# Mutational analysis of an antibody Fv against a DUF1844 protein

The target is a DUF1844 domain-containing protein from *Kryptobacter tengchongensis*, possibly represented here by a single domain.

Target sequence: MKSMSLFEQLVFILYTQGWEQLGKIPNPITGKIEKKLEEAKFTIDLLDMLKEKTKGNLTEDEIRFLEYSISQLKINYFFEVENERKQKSETTPQNQS

Starting Fv: VH: EVQLVQSGAEVKKPGESLKISCKGSGYFFLRYDMHWVRQAPGQRLEWMGSILANPGIPAYNQKFKDRFVFSLDTSVSTAYLQISSLKAEDTAVYYCARFDYSDMDYWGQGTTVTVSS VL: DIQMTQSPSSVSASVGDRVTITCSASQGSSNRLNWYQQKPGKAPKLLIYHASKLQSGVPSRFSGSGSGTDFTLTISSLQPEDFATYYCQYSYYNRSTFGGGTKLEIK

Computed backbone of the complex, before any changes:
């Protein structure tokens, strides 16, 4: 049975952390679901940094998983940021104007 | 060896429900997403949607956002497709396929569903 | 979402012929265009991924080309086992769209 390389395991850890920070899974210590969008952005930046620093040194499977992880977190980060912007716009009442 | 094994054929009446299983083996289940593809008799392949194995978030083709539910049991490396309120037009072969970012490299054998009165 | 136009819908050919099948995406700028072969009663089988990369175990008579919105599958010399239905599929993030299929029949 094939297992993940150590690099893939590192990516999986960061990928899972990113989903927790996007509020999609519980924090493994507290059990709470909480959005921490600035922390999610930092996790995505770490994955982007890994991509740059490892250019030319990854197997095809490692490249696929890294790029997949970045893509999934980035699009969902953008979605969550846009949702927060819309909710703030909708909950900032015009009754004060 | 990577394998996706689906549950057996189903014959159902309109209004009933069913749940198709797709068990993966020979790979790290949480590494890959699962996609569901439908093929009605004599028709083209039709993408139904996907579920991220980690963290279990589904995405549906707009056509299939009602009555169709994707889920997982990661403890047994199994993806599920549940169809409720079955209609005659749900008669099809349903495939699961492993997805890694770009392509569907391994497919289940297909589950034939027949809905007739 | 992205729509795929696959042509022709069917083609009749003889063993040894060269066959070309095309797919056009309504929009897109990635090479995540894939080709699958499906024989009756069987699940699809991946042939070509990322527009032009040959999947392991697929004969070299199969090739893919194209980029952006226009893609081609070529079979350089048809064999008897190549009579099947062929699908293109475009991937974007965790979503996919299949072409309408091309049925390749023996003349």
């Amino acid at each position: 049975m094939k297992s993940m390389s150590l690099f893939e395991q590192l990516v999986f850890i960061l990928y899972t952390q990113g989903w927790e920070q996007l509020g999609k899974i519980p924090n493994p210590i507290t059990g709470k679901i909480e959005k921490k969008l600035e922390e999610a952005k930092f996790t995505i930046d770490l994955l982007d940094m890994l991509k740059e620093k490892t250019k030319g040194n990854l197997t095809e499977d490692e490249i696929r998983f890294l790029e997949y992880s970045i893509s999934q977190l980035k699009i969902n980060y953008f979605f969550e940021v846009e949702n927060e912007r819309k909710q703030k716009s909708e909950t900032t009442p015009q009754n004060q104007s | 060896e990577v394998q996706l094994v689906q549950s057996g054929a189903e014959v159902k009446k309109p209004g009933e429900s069913l749940k198709i299983s797709c068990k993966g083996s020979g790979y790290f289940f949480l590494r890959y997403d699962m996609h569901w593809v439908r093929q009605a008799p004599g028709q083209r392949l039709e993408w139904m949607g996907s579920i991220l194995a980690n963290p279990g978030i589904p995405a549906y083709n707009q056509k299939f956002k009602d009555r169709f539910v994707f889920s997982l049991d990661t403890s047994v490396s199994t993806a599920y497709l549940q169809i409720s309120s079955l209609k005659a037009e749900d008669t099809a072969v349903y495939y699961c396929a492993r997805f890694d970012y770009s392509d569907m490299d391994y497919w289940g054998q297909g589950t034939t569903v027949t809905v007739s009165s | 979402d992205i729509q795929m136009t696959q042509s022709p819908s069917s083609v009749s050919a003889s063993v040894g012929d060269r066959v070309t099948i095309t797919c056009s995406a309504s929009q897109g700028s990635s090479n995540r265009l894939n080709w699958y072969q499906q024989k009756p009663g069987k699940a699809p089988k991946l042939l070509i991924y990322h527009a032009s990369k040959l999947q392991s175990g697929v004969p070299s008579r199969f090739s893919g080309s194209g980029s952006g919105t226009d893609f081609t599958l070529t079979i350089s010399s048809l064999q008897p086992e190549d009579f099947a239905t062929y699908y293109c599929q475009y991937s974007y993030y965790n979503r996919s769209t299949f072409g309408g299929g091309t049925k390749l029949e023996i003349k």

The site is largely helical. One stretch of the target presents Glu8, Phe12, Tyr15, Thr16 and Trp19, and another runs from Glu60 to Ile75, including Arg64 and Tyr68. Loops contribute Met4, Lys24 and Ile25.

All structures and binding effects described here are inferred by computation, not observed in experiments. Each step mutates the best design so far, the incumbent, and is compared with it. Numbering is sequential along each chain. Antibody residues are labelled heavy or light, and all others belong to the target.

## Step 1. Heavy L30F/Y101V

Heavy Leu30, in CDR-H1, rests against the target's Phe12, while heavy Tyr101, in CDR-H3, lies on Glu67 and Tyr68. Together the mutations are predicted to diminish binding. No reliable pose emerges, so neither the enlarged side chain nor the shortened one can be singled out.

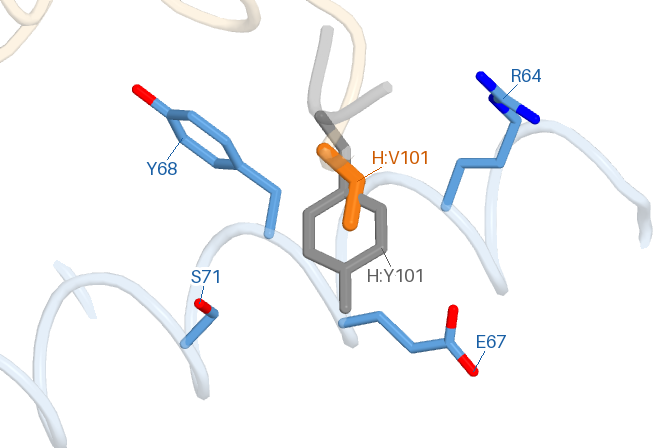
Heavy Y101V near target Arg64, Glu67 and Tyr68, with the old side chain gray, the new one orange and target residues blue. Each close-up shows one of several predicted models, with close polar atoms joined by dashes; the text goes by what most predictions agree on, which may be fewer bonds.

## Step 2. Heavy Y101F

This mutation removes only the hydroxyl from the ring that meets Glu67 and Tyr68. Predicted affinity decreases, and the complex cannot be modelled with confidence. The tyrosine shows no hydrogen bond to the target, so its contacts do not explain this sensitivity.

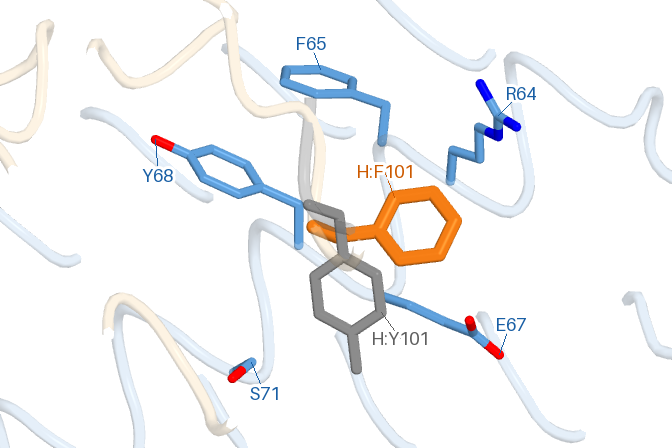
Heavy Y101F beside target Arg64, Glu67 and Tyr68.

## Step 3. Heavy L52V/Y101K

Heavy Leu52, in CDR-H2, touches Trp19 and Gln72. It is shortened, while a cation replaces heavy Tyr101 beside Glu67 and Tyr68. The variant is inferior by the score, and its placement is uncertain. Lysine could in principle pair with Glu67, but no benefit is evident in this combination.

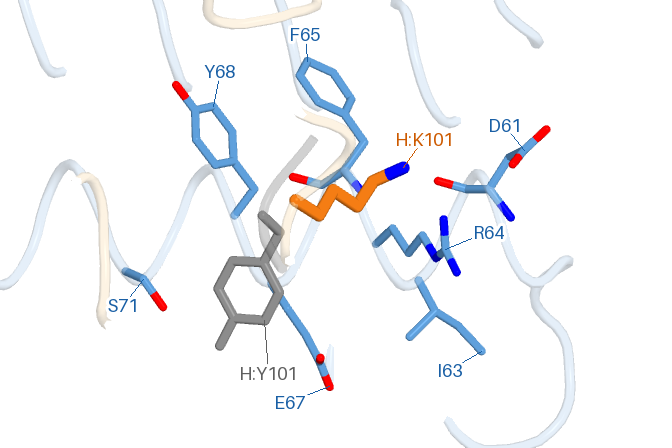
Heavy Y101K, overlaid on the incumbent's pose, near target Arg64, Glu67 and Tyr68.

## Step 4. Heavy Y27H and light Y93W

Both tyrosines are peripheral: heavy Tyr27 in CDR-H1 grazes Met1, and light Tyr93 in CDR-L3 brushes Ser71 and Gln72. The pair is predicted to diminish binding. Without a dependable pose, and with such faint original contacts, the cause remains unclear.

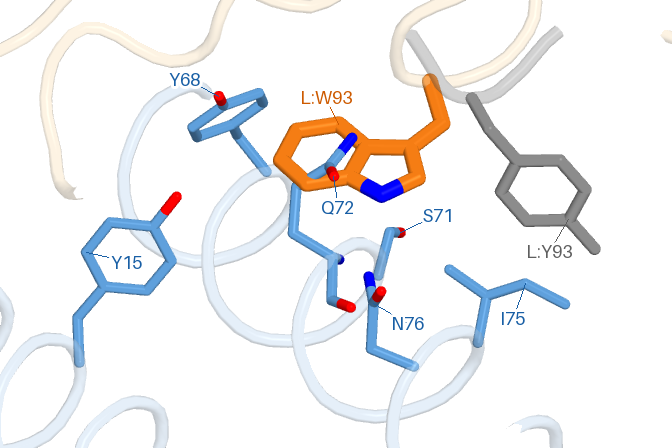
Light Y93W, overlaid on the incumbent's pose, near target Ser71, Gln72 and Ile75.

## Step 5. Heavy P55V/D100Y

Heavy Pro55, in CDR-H2, sits against Trp19 and Ile25, and heavy Asp100, in CDR-H3, forms a salt bridge with Arg64. Predicted affinity decreases, with no trustworthy pose. Losing the ion pair is a plausible cause, although the proline mutation may contribute.

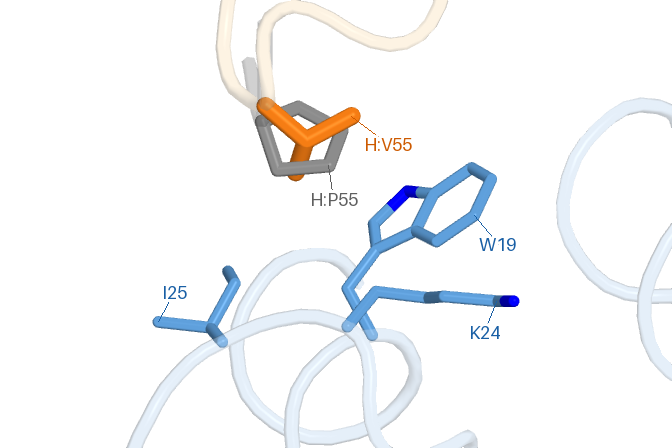
Heavy P55V beside target Trp19, Lys24 and Ile25.

## Step 6. Heavy D33L

Heavy Asp33, in CDR-H1, both lies against Tyr68 and hydrogen-bonds to it. Leucine here is inferior by the score and leaves the binding geometry unresolved. Its side chain cannot accept a hydrogen bond, which suggests that this polar contact matters. The starting design remains the incumbent.

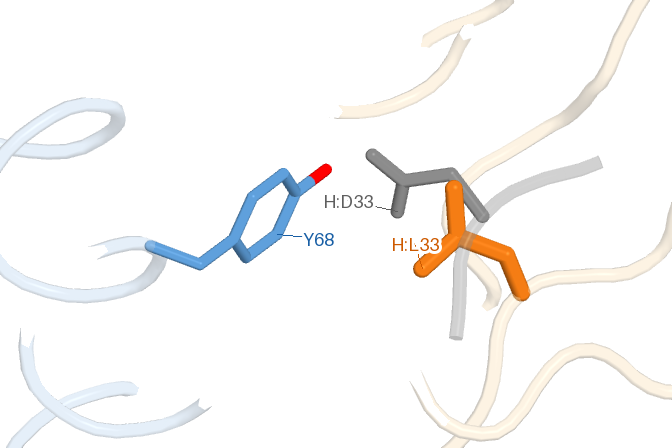
Heavy D33L beside target Tyr68.

## Step 7. Heavy N54V/P55T

Heavy Asn54, in CDR-H2, contacts Phe12 and Tyr15, with a backbone hydrogen bond to Tyr15 and a hydrogen bond to Thr16. Heavy Pro55 touches Trp19 and Ile25. Predicted affinity increases greatly, and this variant becomes the incumbent.

Heavy Val54 gives up the hydrogen bonds and settles against Tyr15 and Trp19. Heavy Thr55 keeps the proline's partners, while heavy Ile57 loses Trp19. A nonpolar side chain probably suits this aromatic surface, and removing proline may let the loop adjust, but the two effects cannot be separated.

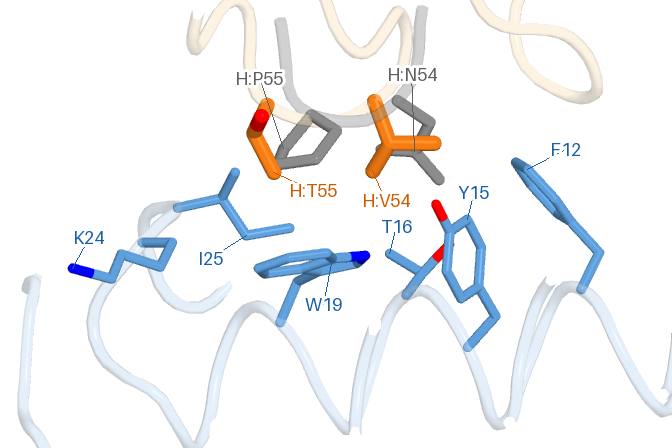
Heavy N54V/P55T among target Phe12, Tyr15, Thr16, Trp19 and Ile25.

## Step 8. Heavy R31L/Y101F

Heavy Arg31, in CDR-H1, forms a salt bridge with Glu8, hydrogen-bonds to the Asp61 backbone and touches Met4 and Phe65. Heavy Tyr101 still meets Glu67 and Tyr68. The mutations are predicted to diminish binding.

Heavy Leu31 contacts Met4, Phe12 and Phe65, heavy Phe101 contacts Arg64, Phe65 and Tyr68, and light His50 reaches Arg64. The added packing may not repay the arginine's lost polar bonds, though heavy Y101F was also unfavorable alone in step 2.

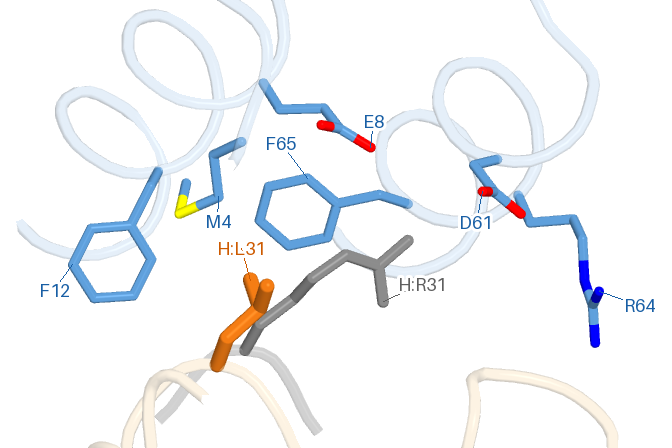
Heavy R31L near target Met4, Glu8, Phe12, Asp61 and Phe65.

## Step 9. Heavy D103F

Heavy Asp103, in CDR-H3, shares Arg64 with heavy Asp100 as a salt-bridge partner. Phenylalanine is predicted to boost binding substantially and is carried forward.

The new ring lies against Arg64. Heavy Tyr101 also gains that arginine as light Tyr49 stops packing on it, heavy Val54 reaches Phe12, and heavy Asp100 comes close to the like-charged Asp61. With one carboxylate already available, Arg64 may be better served by an aromatic face, which can cover its aliphatic stem or offer a cation–π interaction.

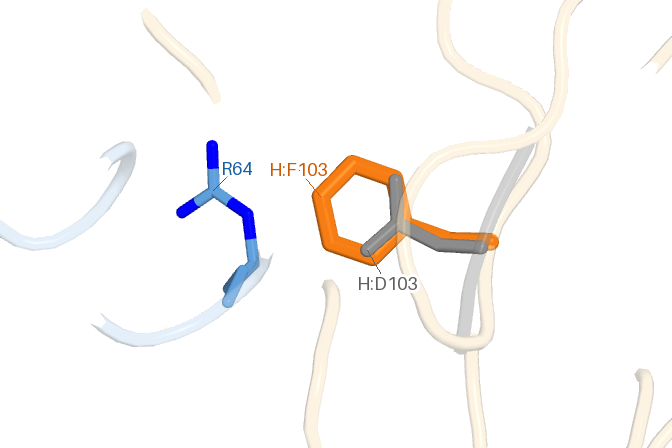
Heavy D103F beside target Arg64.

## Step 10. Heavy I57T/F103E

Heavy Ile57, in CDR-H2, leans on Lys24, and heavy Phe103 on Arg64. Predicted affinity decreases sharply.

Heavy Thr57 holds no stable contact. Heavy Glu103 restores a salt bridge to Arg64 and light Tyr49 packs there again, but heavy Tyr101 loses Arg64, and heavy Val54 loses Phe12 and Thr16. This largely reverses step 9, consistent with a preference for a ring over an acid, although heavy I57T may share responsibility.

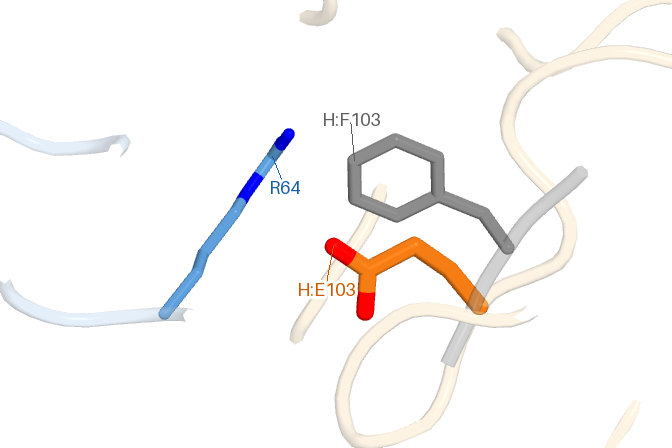
Heavy F103E beside target Arg64.

## Step 11. Heavy L52I and light Y93L

In the incumbent, heavy Leu52 contacts Trp19 and light Tyr93 contacts Ile75. The variant is superior by the score, and both mutations are retained. Heavy Ile52 stays on Trp19, while light Leu93 touches Ser71 as well as Ile75. These branched aliphatic groups may fit the helical surface more closely, but neither is tested alone.

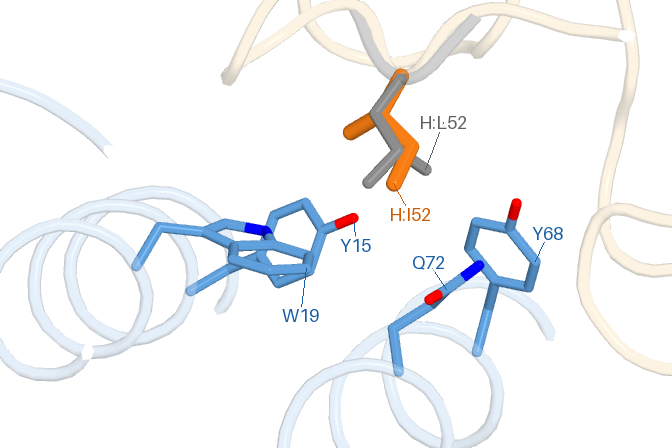
Heavy L52I near target Tyr15, Trp19, Tyr68 and Gln72.

## Step 12. Heavy Y101D

Heavy Tyr101 now spans Arg64, Glu67 and Tyr68. With aspartate, predicted affinity is essentially unchanged, so the incumbent stands. Heavy Asp101 touches only Arg64, and heavy Arg31 loses its hydrogen bond to Asp61. The contacts do not explain this tolerance; the strengthened interface may depend less on this position than the starting one did.

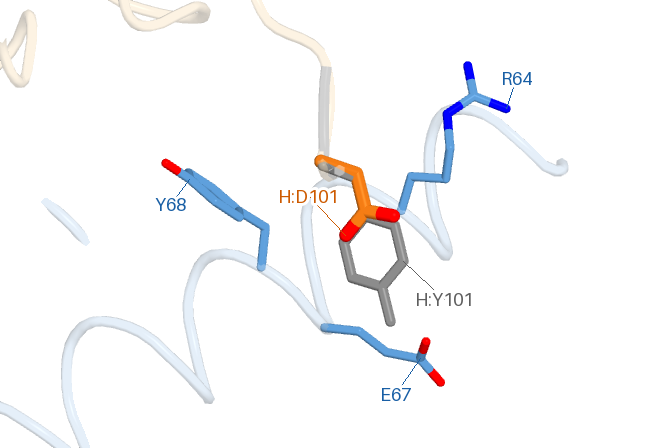
Heavy Y101D near target Arg64, Glu67 and Tyr68.

## Step 13. Heavy F28Y

Heavy Phe28, in CDR-H1, rests on Met1, Met4 and Phe12. Tyrosine is comparable by the score and is not adopted. It keeps only Met4, which suggests that the other contacts contribute little.

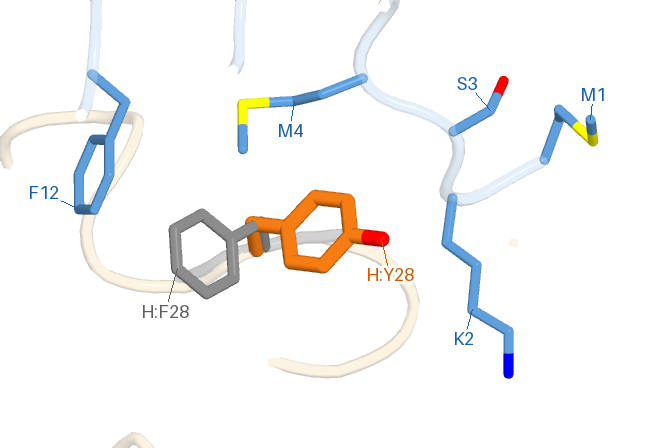
Heavy F28Y near target Met1, Met4 and Phe12.

## Step 14. Heavy T55D/D100A

Heavy Thr55 touches Trp19 and Ile25, while heavy Asp100 lies against Arg64 and pairs with its charge, close to Asp61. The mutations are predicted to diminish binding severely, and no credible pose results. Alanine would relieve repulsion from Asp61 but forfeit the salt bridge, and aspartate would bring charge to a hydrophobic patch. Either cost could dominate.

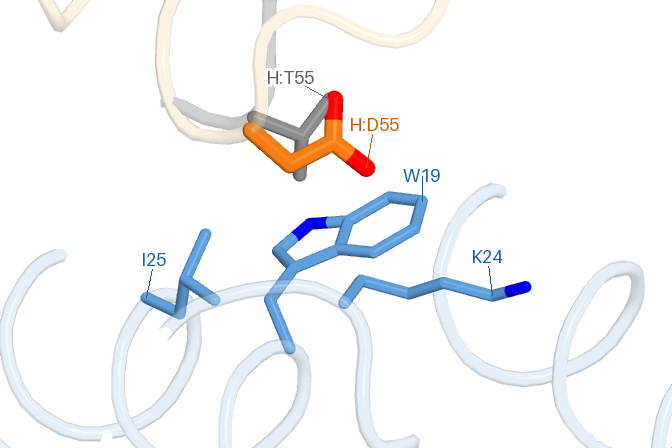
Heavy T55D beside target Trp19, Lys24 and Ile25.

## Step 15. Light K53R

Light Lys53, in CDR-L2, forms a salt bridge with Glu60. Arginine leaves predicted affinity about level, and lysine is kept. The bridge persists, so either cation appears adequate.

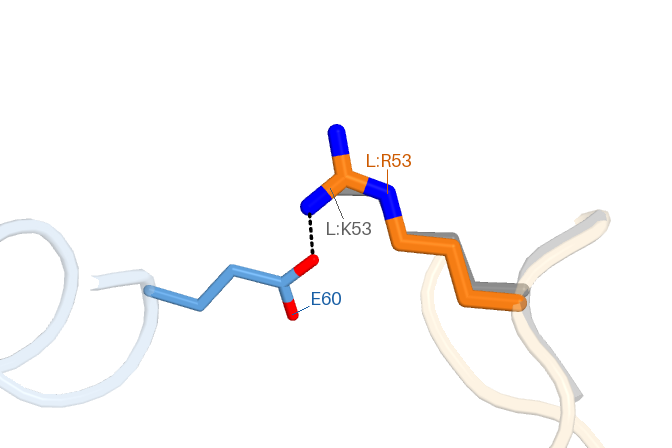
Light K53R beside target Glu60.

## Step 16. Heavy Y27T/D33W

Heavy Tyr27 only skims Lys2, whereas heavy Asp33 maintains its packing and hydrogen bond with Tyr68. The variant is markedly inferior by the score and cannot be placed reliably. As in step 6, losing the carboxylate is a likely cause, perhaps compounded by tryptophan's bulk, though heavy Y27T is not excluded.

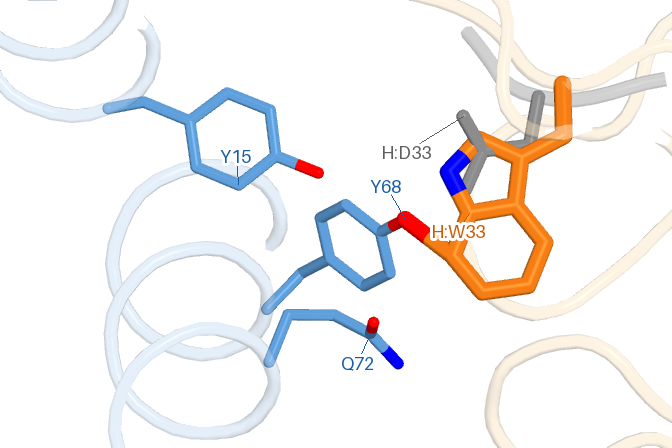
Heavy D33W near target Tyr15, Tyr68 and Gln72.

## The resulting design and the preferences of the site

The best design is that of step 11, carrying heavy L52I/N54V/P55T/D103F and light Y93L. Its predicted affinity is far above that of the start, and its interface is modelled with confidence.

Final Fv: VH: EVQLVQSGAEVKKPGESLKISCKGSGYFFLRYDMHWVRQAPGQRLEWMGSIIAVTGIPAYNQKFKDRFVFSLDTSVSTAYLQISSLKAEDTAVYYCARFDYSFMDYWGQGTTVTVSS VL: DIQMTQSPSSVSASVGDRVTITCSASQGSSNRLNWYQQKPGKAPKLLIYHASKLQSGVPSRFSGSGSGTDFTLTISSLQPEDFATYYCQYSYLNRSTFGGGTKLEIK

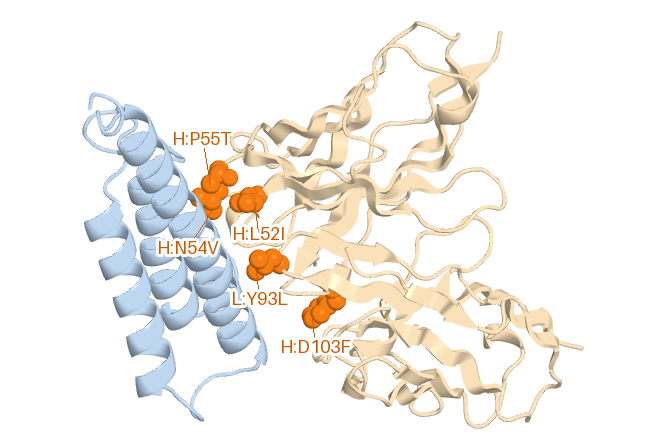
The final complex, with the target pale blue, the Fv pale orange and side chains that differ from the start as orange spheres.

The predictions favor compact, uncharged side chains over the target's Phe12, Tyr15, Trp19 and Ile25, supplied by heavy Ile52, Val54 and Thr55, with heavy Ile57 on Lys24 and light Leu93 on Ile75. At Arg64 they favor an acid and an aromatic ring together, heavy Asp100 and Phe103. They support retaining heavy Asp33 for Tyr68 and, less directly, heavy Arg31 for Glu8 and Asp61. Either cation serves at light 53, and either phenylalanine or tyrosine at heavy 28. Tyrosine is the safest choice at heavy 101, although aspartate is tolerated in the final background.

The predictions argue most clearly against an acid at heavy 103, a bulky hydrophobe at heavy 33 and phenylalanine at heavy 101. On the weaker evidence of paired mutations, they also discourage adding charge at heavy 55, shortening heavy Ile57 and removing the carboxylate of heavy Asp100.